The target is 50S ribosomal protein L7ae from a Clostridiaceae bacterium.

Target sequence: MTAKHNKERPVEAEMTPKRVLSFIGLAAKAGKIVAGFDGVSMSIGQKTVKLVIIARDTSPGTAKKIESLCNNEHVPVYRFFEKDAIGDALGKSPKAIVAVTDDNFSKEIANKLDRLIRTMAE

Starting nanobody, numbered sequentially rather than by an antibody scheme: QVQLQESGGGLVQPGGSLRLSCAASGSVSIFTIRGWYRQAPGKQREPVAISYNNRPPSYAEPVKGRFTISRDNAQNKVYLQMNSLKPEDTAVYYCWLFNFEEFKVSWGQGTQVTVSS

Computed backbone of the complex, before any changes:
């Protein structure tokens, strides 16, 4: 099973990591993103977080701390992208952790990430 | 490297039930995405059910209301409860997971489910 994306109809546009990061940038411009360990940790405690993305190059200790907070508050987590890629999408320095605080943006970002993961399965 | 082992397949009559189990070796994040695909003879492998941590599971339309996916994070297992089975459900069922640490999908060997009179 090596051919991907060409099943039922023409793929309107292939989902790529760059497209997901661009959409995260839109969420940030709309004021729906919190970045960095301290800000994200506080926001999880305030119950405003709908989705967390932890960069793949985040230290295991930091990742475990965020995952524990998210699990306690029933927040979904993805391990995706690199710190530099996340930072670039936000127009900021490298970021290990980003949180989405809007339900609609969160659902769309998760759906896009799921599409990326499914193409890796097929 | 995560290894997956399915169990619980078999032959069952229409209307019957089966419970599939999938054990994963090693330690994986509780946020791994994992679930079940199936492949019927002459068809492409298709998703059946996907389990997320802290999100509702996803089901393929033909199985909604009949199949239930669940996970046991402590035992590193995922289950598929299959009720009201139909001949159309006959397939090899594959456990899979996405390993965030290795950034890879892992597949089990598959377990045969046959629904026949």

Every structure and binding outcome here is computed, not measured.

## Variant 1: N54G and F100K

The binder's Asn54 lies against target His74, Val75 and Pro76, hydrogen-bonding to the Val75 backbone, while its Phe100 rests on target Tyr78 and Arg79. What do N54G and F100K do to this starting reference?

Result: The pair is expected to reduce affinity greatly. Gly54 makes no stable contact, Lys100 reaches only Arg79, and the binder shifts. Losing both side chains' packing probably loosens the fit.

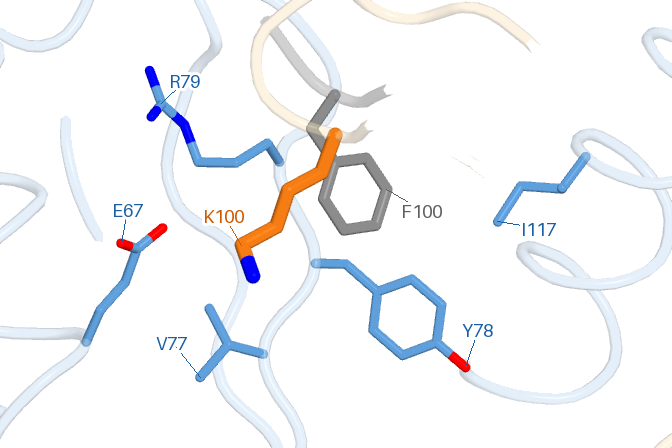
F100K near target Tyr78 and Arg79, with the old side chain gray, the new one orange and target residues blue. Dashes in these pictures mark polar contacts in a single prediction; a bond that most other predictions lack is treated as absent in the text.

## Variant 2: N53F and N54Q

In CDR2, Asn53 hydrogen-bonds to target Asn71, and Asn54 covers the target's His74 to Pro76. How do the larger side chains of N53F and N54Q fare?

Result: They are expected to enhance affinity, and this variant becomes the reference. Phe53 meets target Asn71 and Val77, while Gln54 keeps the same neighbors without the backbone bond. Binder Tyr52 gains a hydrogen bond to target Arg118, and Phe100 reaches target Ile117. Added packing may outweigh the lost bonds.

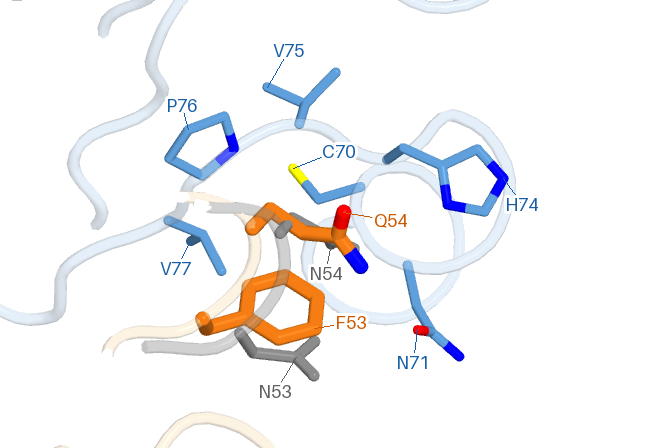
N53F and N54Q beside target Asn71, His74, Val75, Pro76 and Val77.

## Variant 3: Q54M and F98L

Gln54 sits along the target's His74 to Pro76, and CDR3's Phe98 touches target Ile117 and Met120. What follows from Q54M with F98L?

Result: Expect a large reduction in affinity. Both new residues keep their partners, but binder Trp96 loses target Ala121, and Phe100 loses target Tyr78 and Ile117. Phe98 may brace these neighbors, although either edit could be responsible.

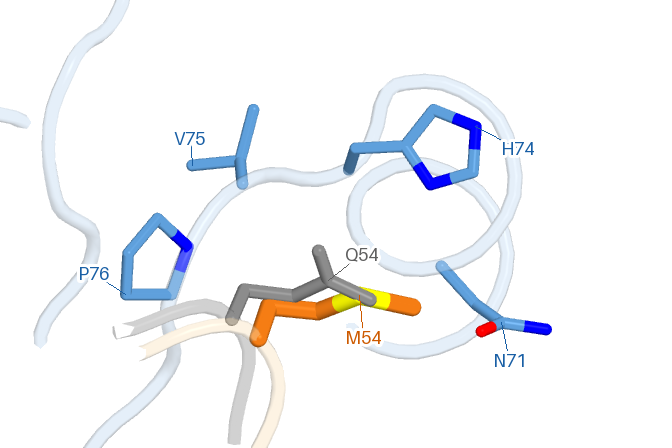
Q54M beside target His74, Val75 and Pro76.

## Variant 4: F103R and V105S

Phe103 nestles among target Arg56, Phe80 and Met120, and Val105 contacts target Met120 and Ala121. What happens with the polar replacements F103R and V105S?

Result: Affinity is expected to be sharply reduced. Arg103 gives up Phe80 and Met120 and sits near the positive Arg56, while Ser105 only grazes its partners. Repulsion and lost nonpolar contact are likely causes.

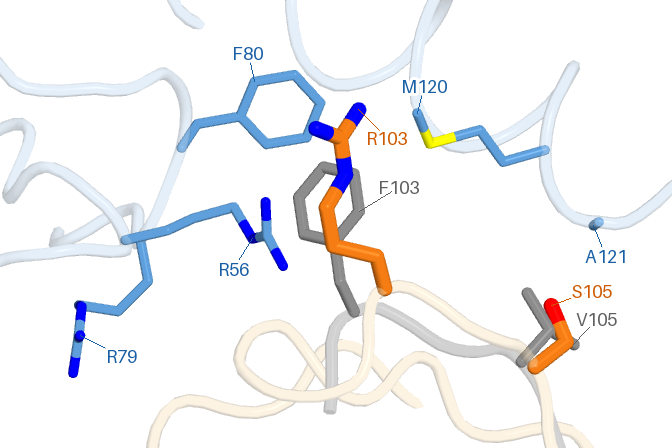
F103R and V105S near target Arg56, Phe80, Met120 and Ala121.

## Variant 5: F100L and F103Q

Phe100 spans target Tyr78, Arg79 and Ile117, and Phe103 spans target Arg56, Phe80 and Met120. How do F100L and F103Q compare?

Result: These edits are expected to reduce affinity severely. Leu100 retains only Tyr78, and Gln103 loses Phe80. Binder Glu101 gains a salt bridge to Arg79, which apparently cannot replace two broad rings.

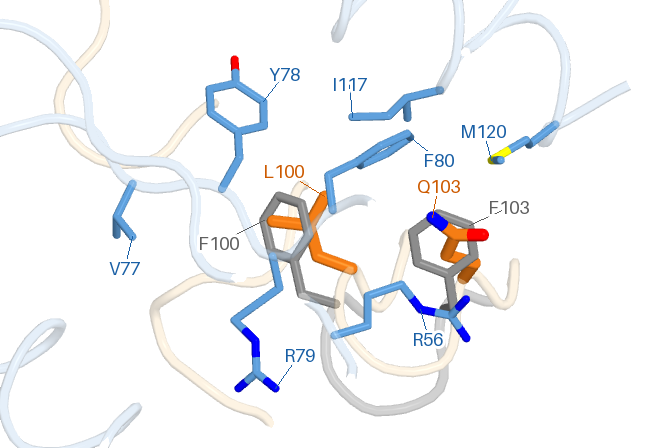
F100L and F103Q among target Arg56, Tyr78, Arg79, Phe80 and Met120.

## Variant 6: F31R and F103W

CDR1's Phe31 touches target Glu67, Asn71 and Val77, while Phe103 occupies the target's Phe80 patch. What comes of F31R with F103W?

Result: A steep reduction in affinity is expected. Arg31 forms a salt bridge with Glu67 but leaves Asn71 and Val77. Trp103 adds target Arg79 to its contacts, while binder Tyr52 loses its bond to target Arg118. The salt bridge may be a poor trade for nonpolar packing, or tryptophan may be too bulky.

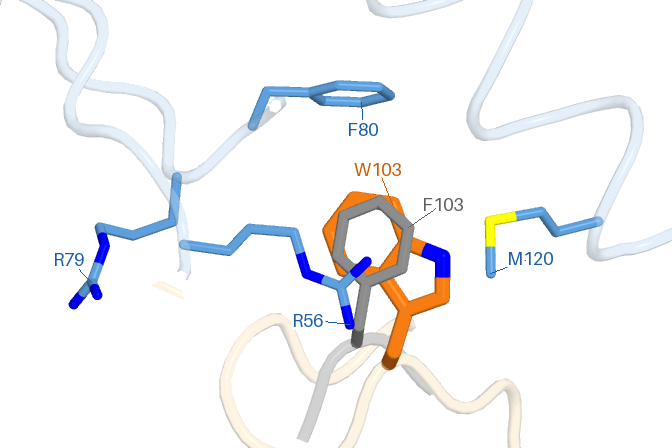
F103W beside target Arg56, Arg79, Phe80 and Met120.

## Variant 7: I33M and I50V

The binder's Ile33 contacts target Ile117, and its Ile50 contacts target Arg118. Where do I33M and I50V take the design?

Result: Affinity is expected to stay about level, so the reference stands. Met33 extends to target Asp114 and Arg118, while Val50 only brushes Arg118. Gains and losses may cancel.

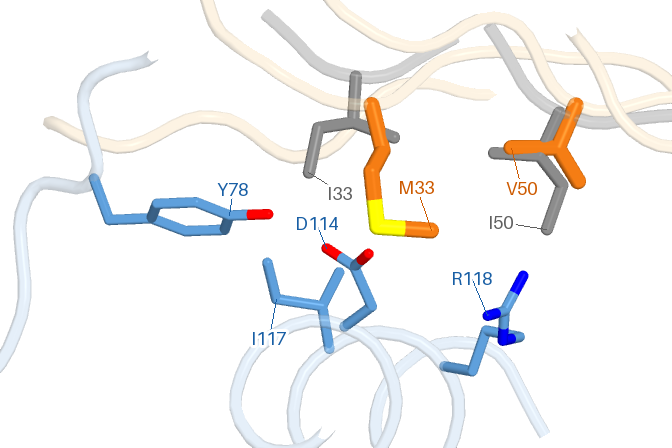
I33M and I50V near target Asp114, Ile117 and Arg118.

## Variant 8: I33L and F100G

Ile33 and Phe100 both touch target Ile117, and Phe100 also covers target Tyr78 and Arg79. What is the effect of I33L with F100G?

Result: This variant is expected to reduce affinity. Leu33 keeps Ile117 and adds target Asp114, but Gly100 scarcely meets Arg79. The missing ring is the likelier cause.

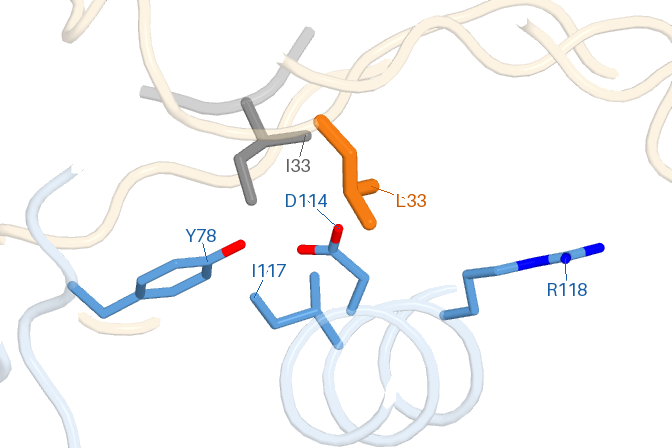
I33L beside target Asp114 and Ile117.

## Variant 9: F100N and F103Y

Phe100 lies across target Tyr78, Arg79 and Ile117, with Phe103 against target Arg56, Phe80 and Met120. What if F100N and F103Y bring polar groups to both sites?

Result: The expected reduction in affinity is large. Tyr103 preserves its contacts, whereas Asn100 holds only Arg79. That points toward position 100, though the tyrosine hydroxyl could also carry a cost.

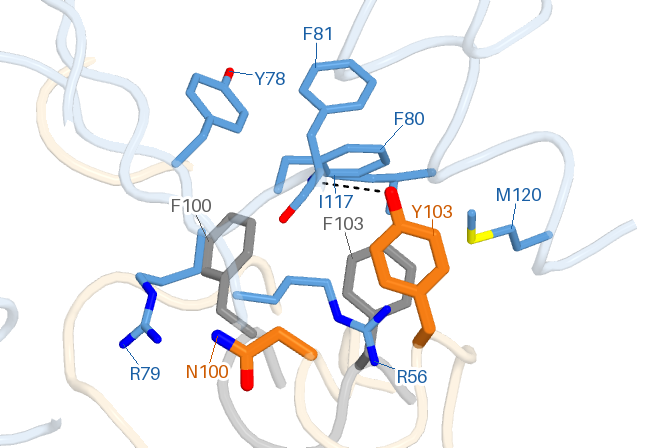
F100N and F103Y among target Arg56, Tyr78, Arg79, Phe80 and Met120.

## Variant 10: I33Y and F100K

Ile33 shares target Ile117 with Phe100, which also meets target Tyr78 and Arg79. How does the complex respond to I33Y and F100K?

Result: Together they are expected to reduce affinity heavily. No reliable binding arrangement emerges, so contacts cannot explain the outcome.

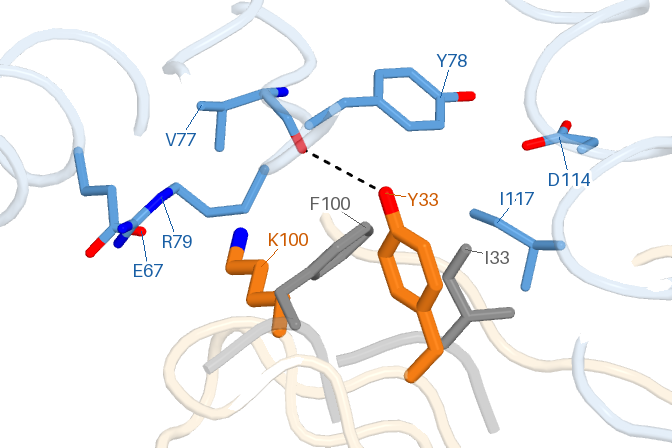
I33Y and F100K with target Tyr78, Arg79, Asp114 and Ile117.

## Variant 11: Y52P and F98R

Tyr52 leans on target Asp114 and hydrogen-bonds to target Arg118, while Phe98 covers target Ile117 and Met120. What do Y52P and F98R bring?

Result: Affinity is expected to be greatly reduced. Both new residues hardly reach the target, and the binder moves. Proline may distort CDR2, and arginine probably suits the nonpolar helix face poorly.

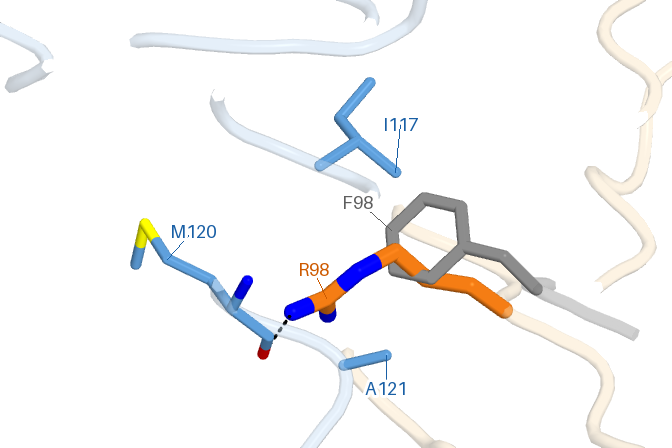
F98R near target Ile117, Met120 and Ala121.

## Variant 12: F31I and V105S

Phe31 rests on target Glu67, Asn71 and Val77, and Val105 on target Met120 and Ala121. What do the smaller side chains of F31I and V105S do?

Result: The combination is expected to enhance affinity and becomes the reference. Ile31 touches target Glu67, Val77 and Arg79, and binder Gln54 gains hydrogen bonds to target Asn71 and His74. Isoleucine may let the loops settle more closely. Ser105 again makes little contact, suggesting that F103R drove the loss in variant 4.

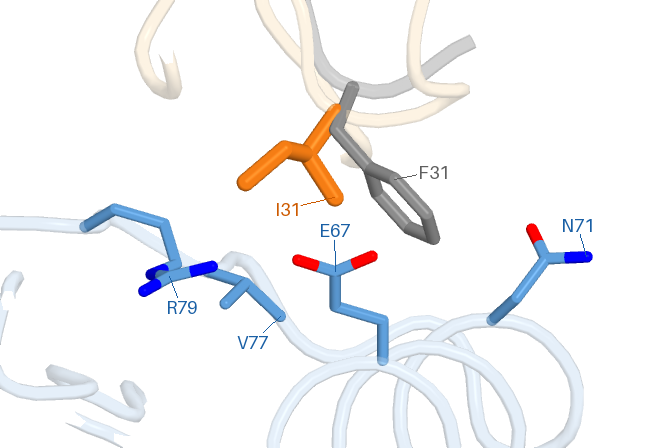
F31I among target Glu67, Asn71, Val77 and Arg79.

## Variant 13: T32D and R34M

Neither Thr32 nor Arg34 in CDR1 makes lasting contact with the target. Do T32D and R34M matter?

Result: Enhanced affinity is expected, and both edits pass into the reference. Neither new residue holds the target, so contacts offer no explanation. Loop shape or the binder's more negative charge might contribute.

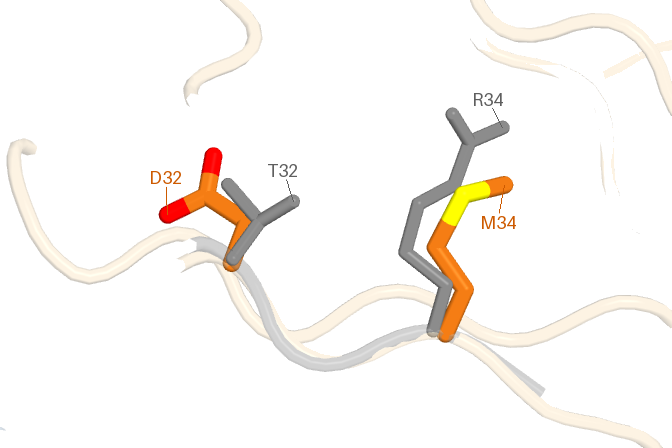
T32D and R34M, with no target residue close enough to draw.

## Variant 14: I31R and I33L

Ile31 meets target Glu67, Val77 and Arg79, while Ile33 meets target Ile117. What changes with I31R and I33L?

Result: The edits are expected to reduce affinity substantially. Leu33 keeps Ile117, and Arg31 forms a salt bridge with Glu67 but loses Arg79. Binder Ile30 and Gln54 lose interactions with target Asn71, so the long arginine may disturb its neighbors.

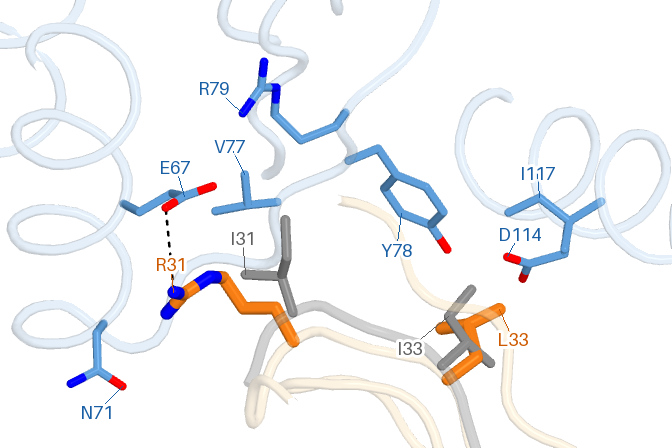
I31R and I33L near target Glu67, Val77, Arg79 and Ile117.

## Variant 15: I31V and F100D

Ile31 and Phe100 both contact target Arg79. Ile31 also touches target Glu67 and Val77, and Phe100 target Tyr78 and Ile117. How do I31V and F100D turn out?

Result: A major reduction in affinity is expected. Val31 reaches only Glu67. Asp100 hydrogen-bonds with target Arg56 and Arg79 but abandons Tyr78 and Ile117 and approaches the negative Glu67. Lost packing and repulsion probably outweigh the new bonds.

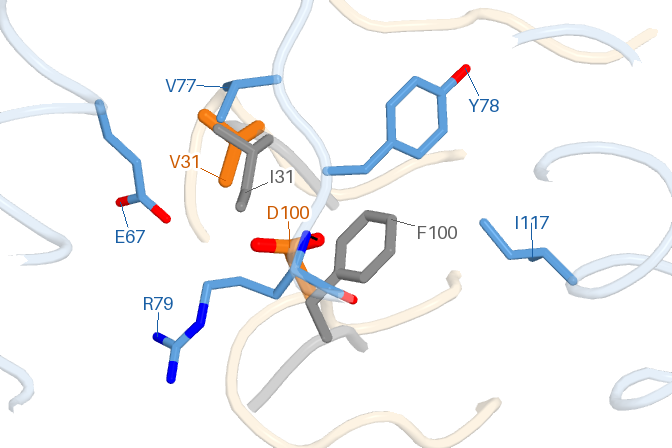
I31V and F100D near target Glu67, Val77, Tyr78 and Arg79.

## Variant 16: Y52F and F98Y

Tyr52 touches target Asp114 and bonds to target Arg118, and Phe98 lies on target Ile117 and Met120. What if Y52F removes one hydroxyl and F98Y adds another?

Result: The swap is expected to reduce affinity. Phe52 cannot make the Arg118 bond. Tyr98 keeps its partners, but binder Phe103 loses target Phe80 and Met120. Either change could account for the decline.

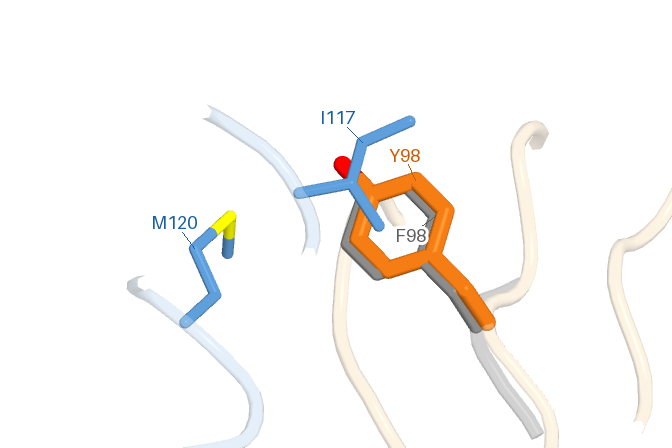
F98Y beside target Ile117 and Met120.

## Variant 17: Y52L and F98L

The same two rings cover the target's Asp114, Ile117 and Met120, with Tyr52 bonded to its Arg118. What about leucine at both, Y52L and F98L?

Result: Affinity is expected to be strongly reduced. The leucines still touch those first three residues, but the Arg118 bond disappears. Binder Phe100 loses target Tyr78, as in variant 3, again suggesting that Phe98 supports its neighbors.

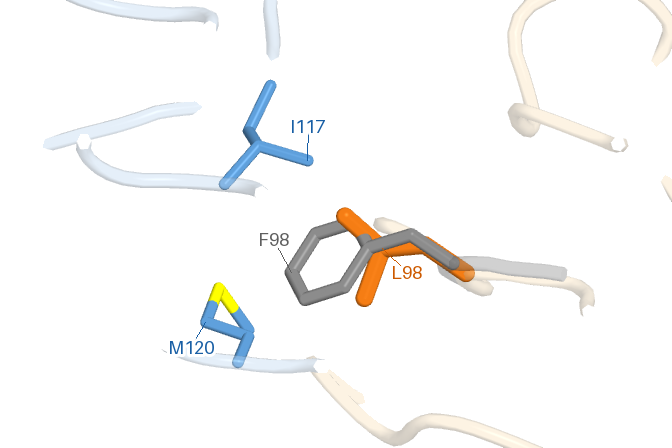
F98L beside target Ile117 and Met120.

## What the predictions favor

Variant 13 is the best design, carrying F31I, T32D, R34M, N53F, N54Q and V105S. Its interface is confidently modelled, and it is expected to enhance affinity greatly over the start.

Final sequence: QVQLQESGGGLVQPGGSLRLSCAASGSVSIIDIMGWYRQAPGKQREPVAISYFQRPPSYAEPVKGRFTISRDNAQNKVYLQMNSLKPEDTAVYYCWLFNFEEFKSSWGQGTQVTVSS

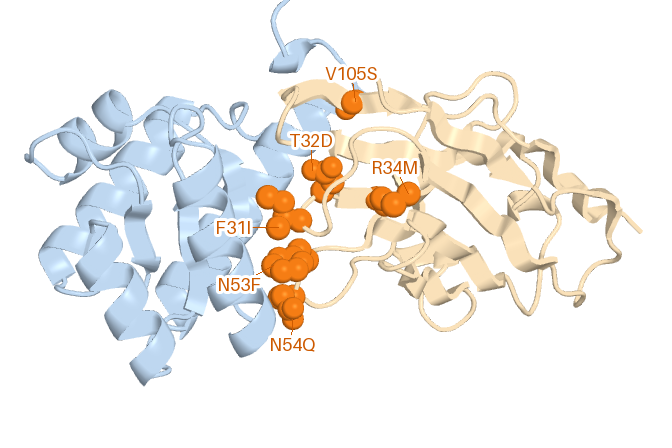
The final complex, with the target pale blue, the binder pale orange and the changed side chains as orange spheres.

Because edits came in pairs, individual preferences are inferences. The predictions favor phenylalanine at binder positions 98, 100 and 103, covering target Tyr78, Arg79, Phe80, Ile117 and Met120. They also favor Ile31 and Phe53 around target Val77, Gln54 bonding to target Asn71 and His74, and Tyr52 bonding to target Arg118. Binder Arg55, bridging to target Asp114, and Trp96, against target Ile117, contribute contacts but were never varied.

Binder position 105 tolerates serine, and Asp32 with Met34 is favored without direct contact. The predictions argue against shrinking the CDR3 rings, placing like charges near target Arg56 or Glu67, and trading nonpolar packing at binder position 31 for a salt bridge.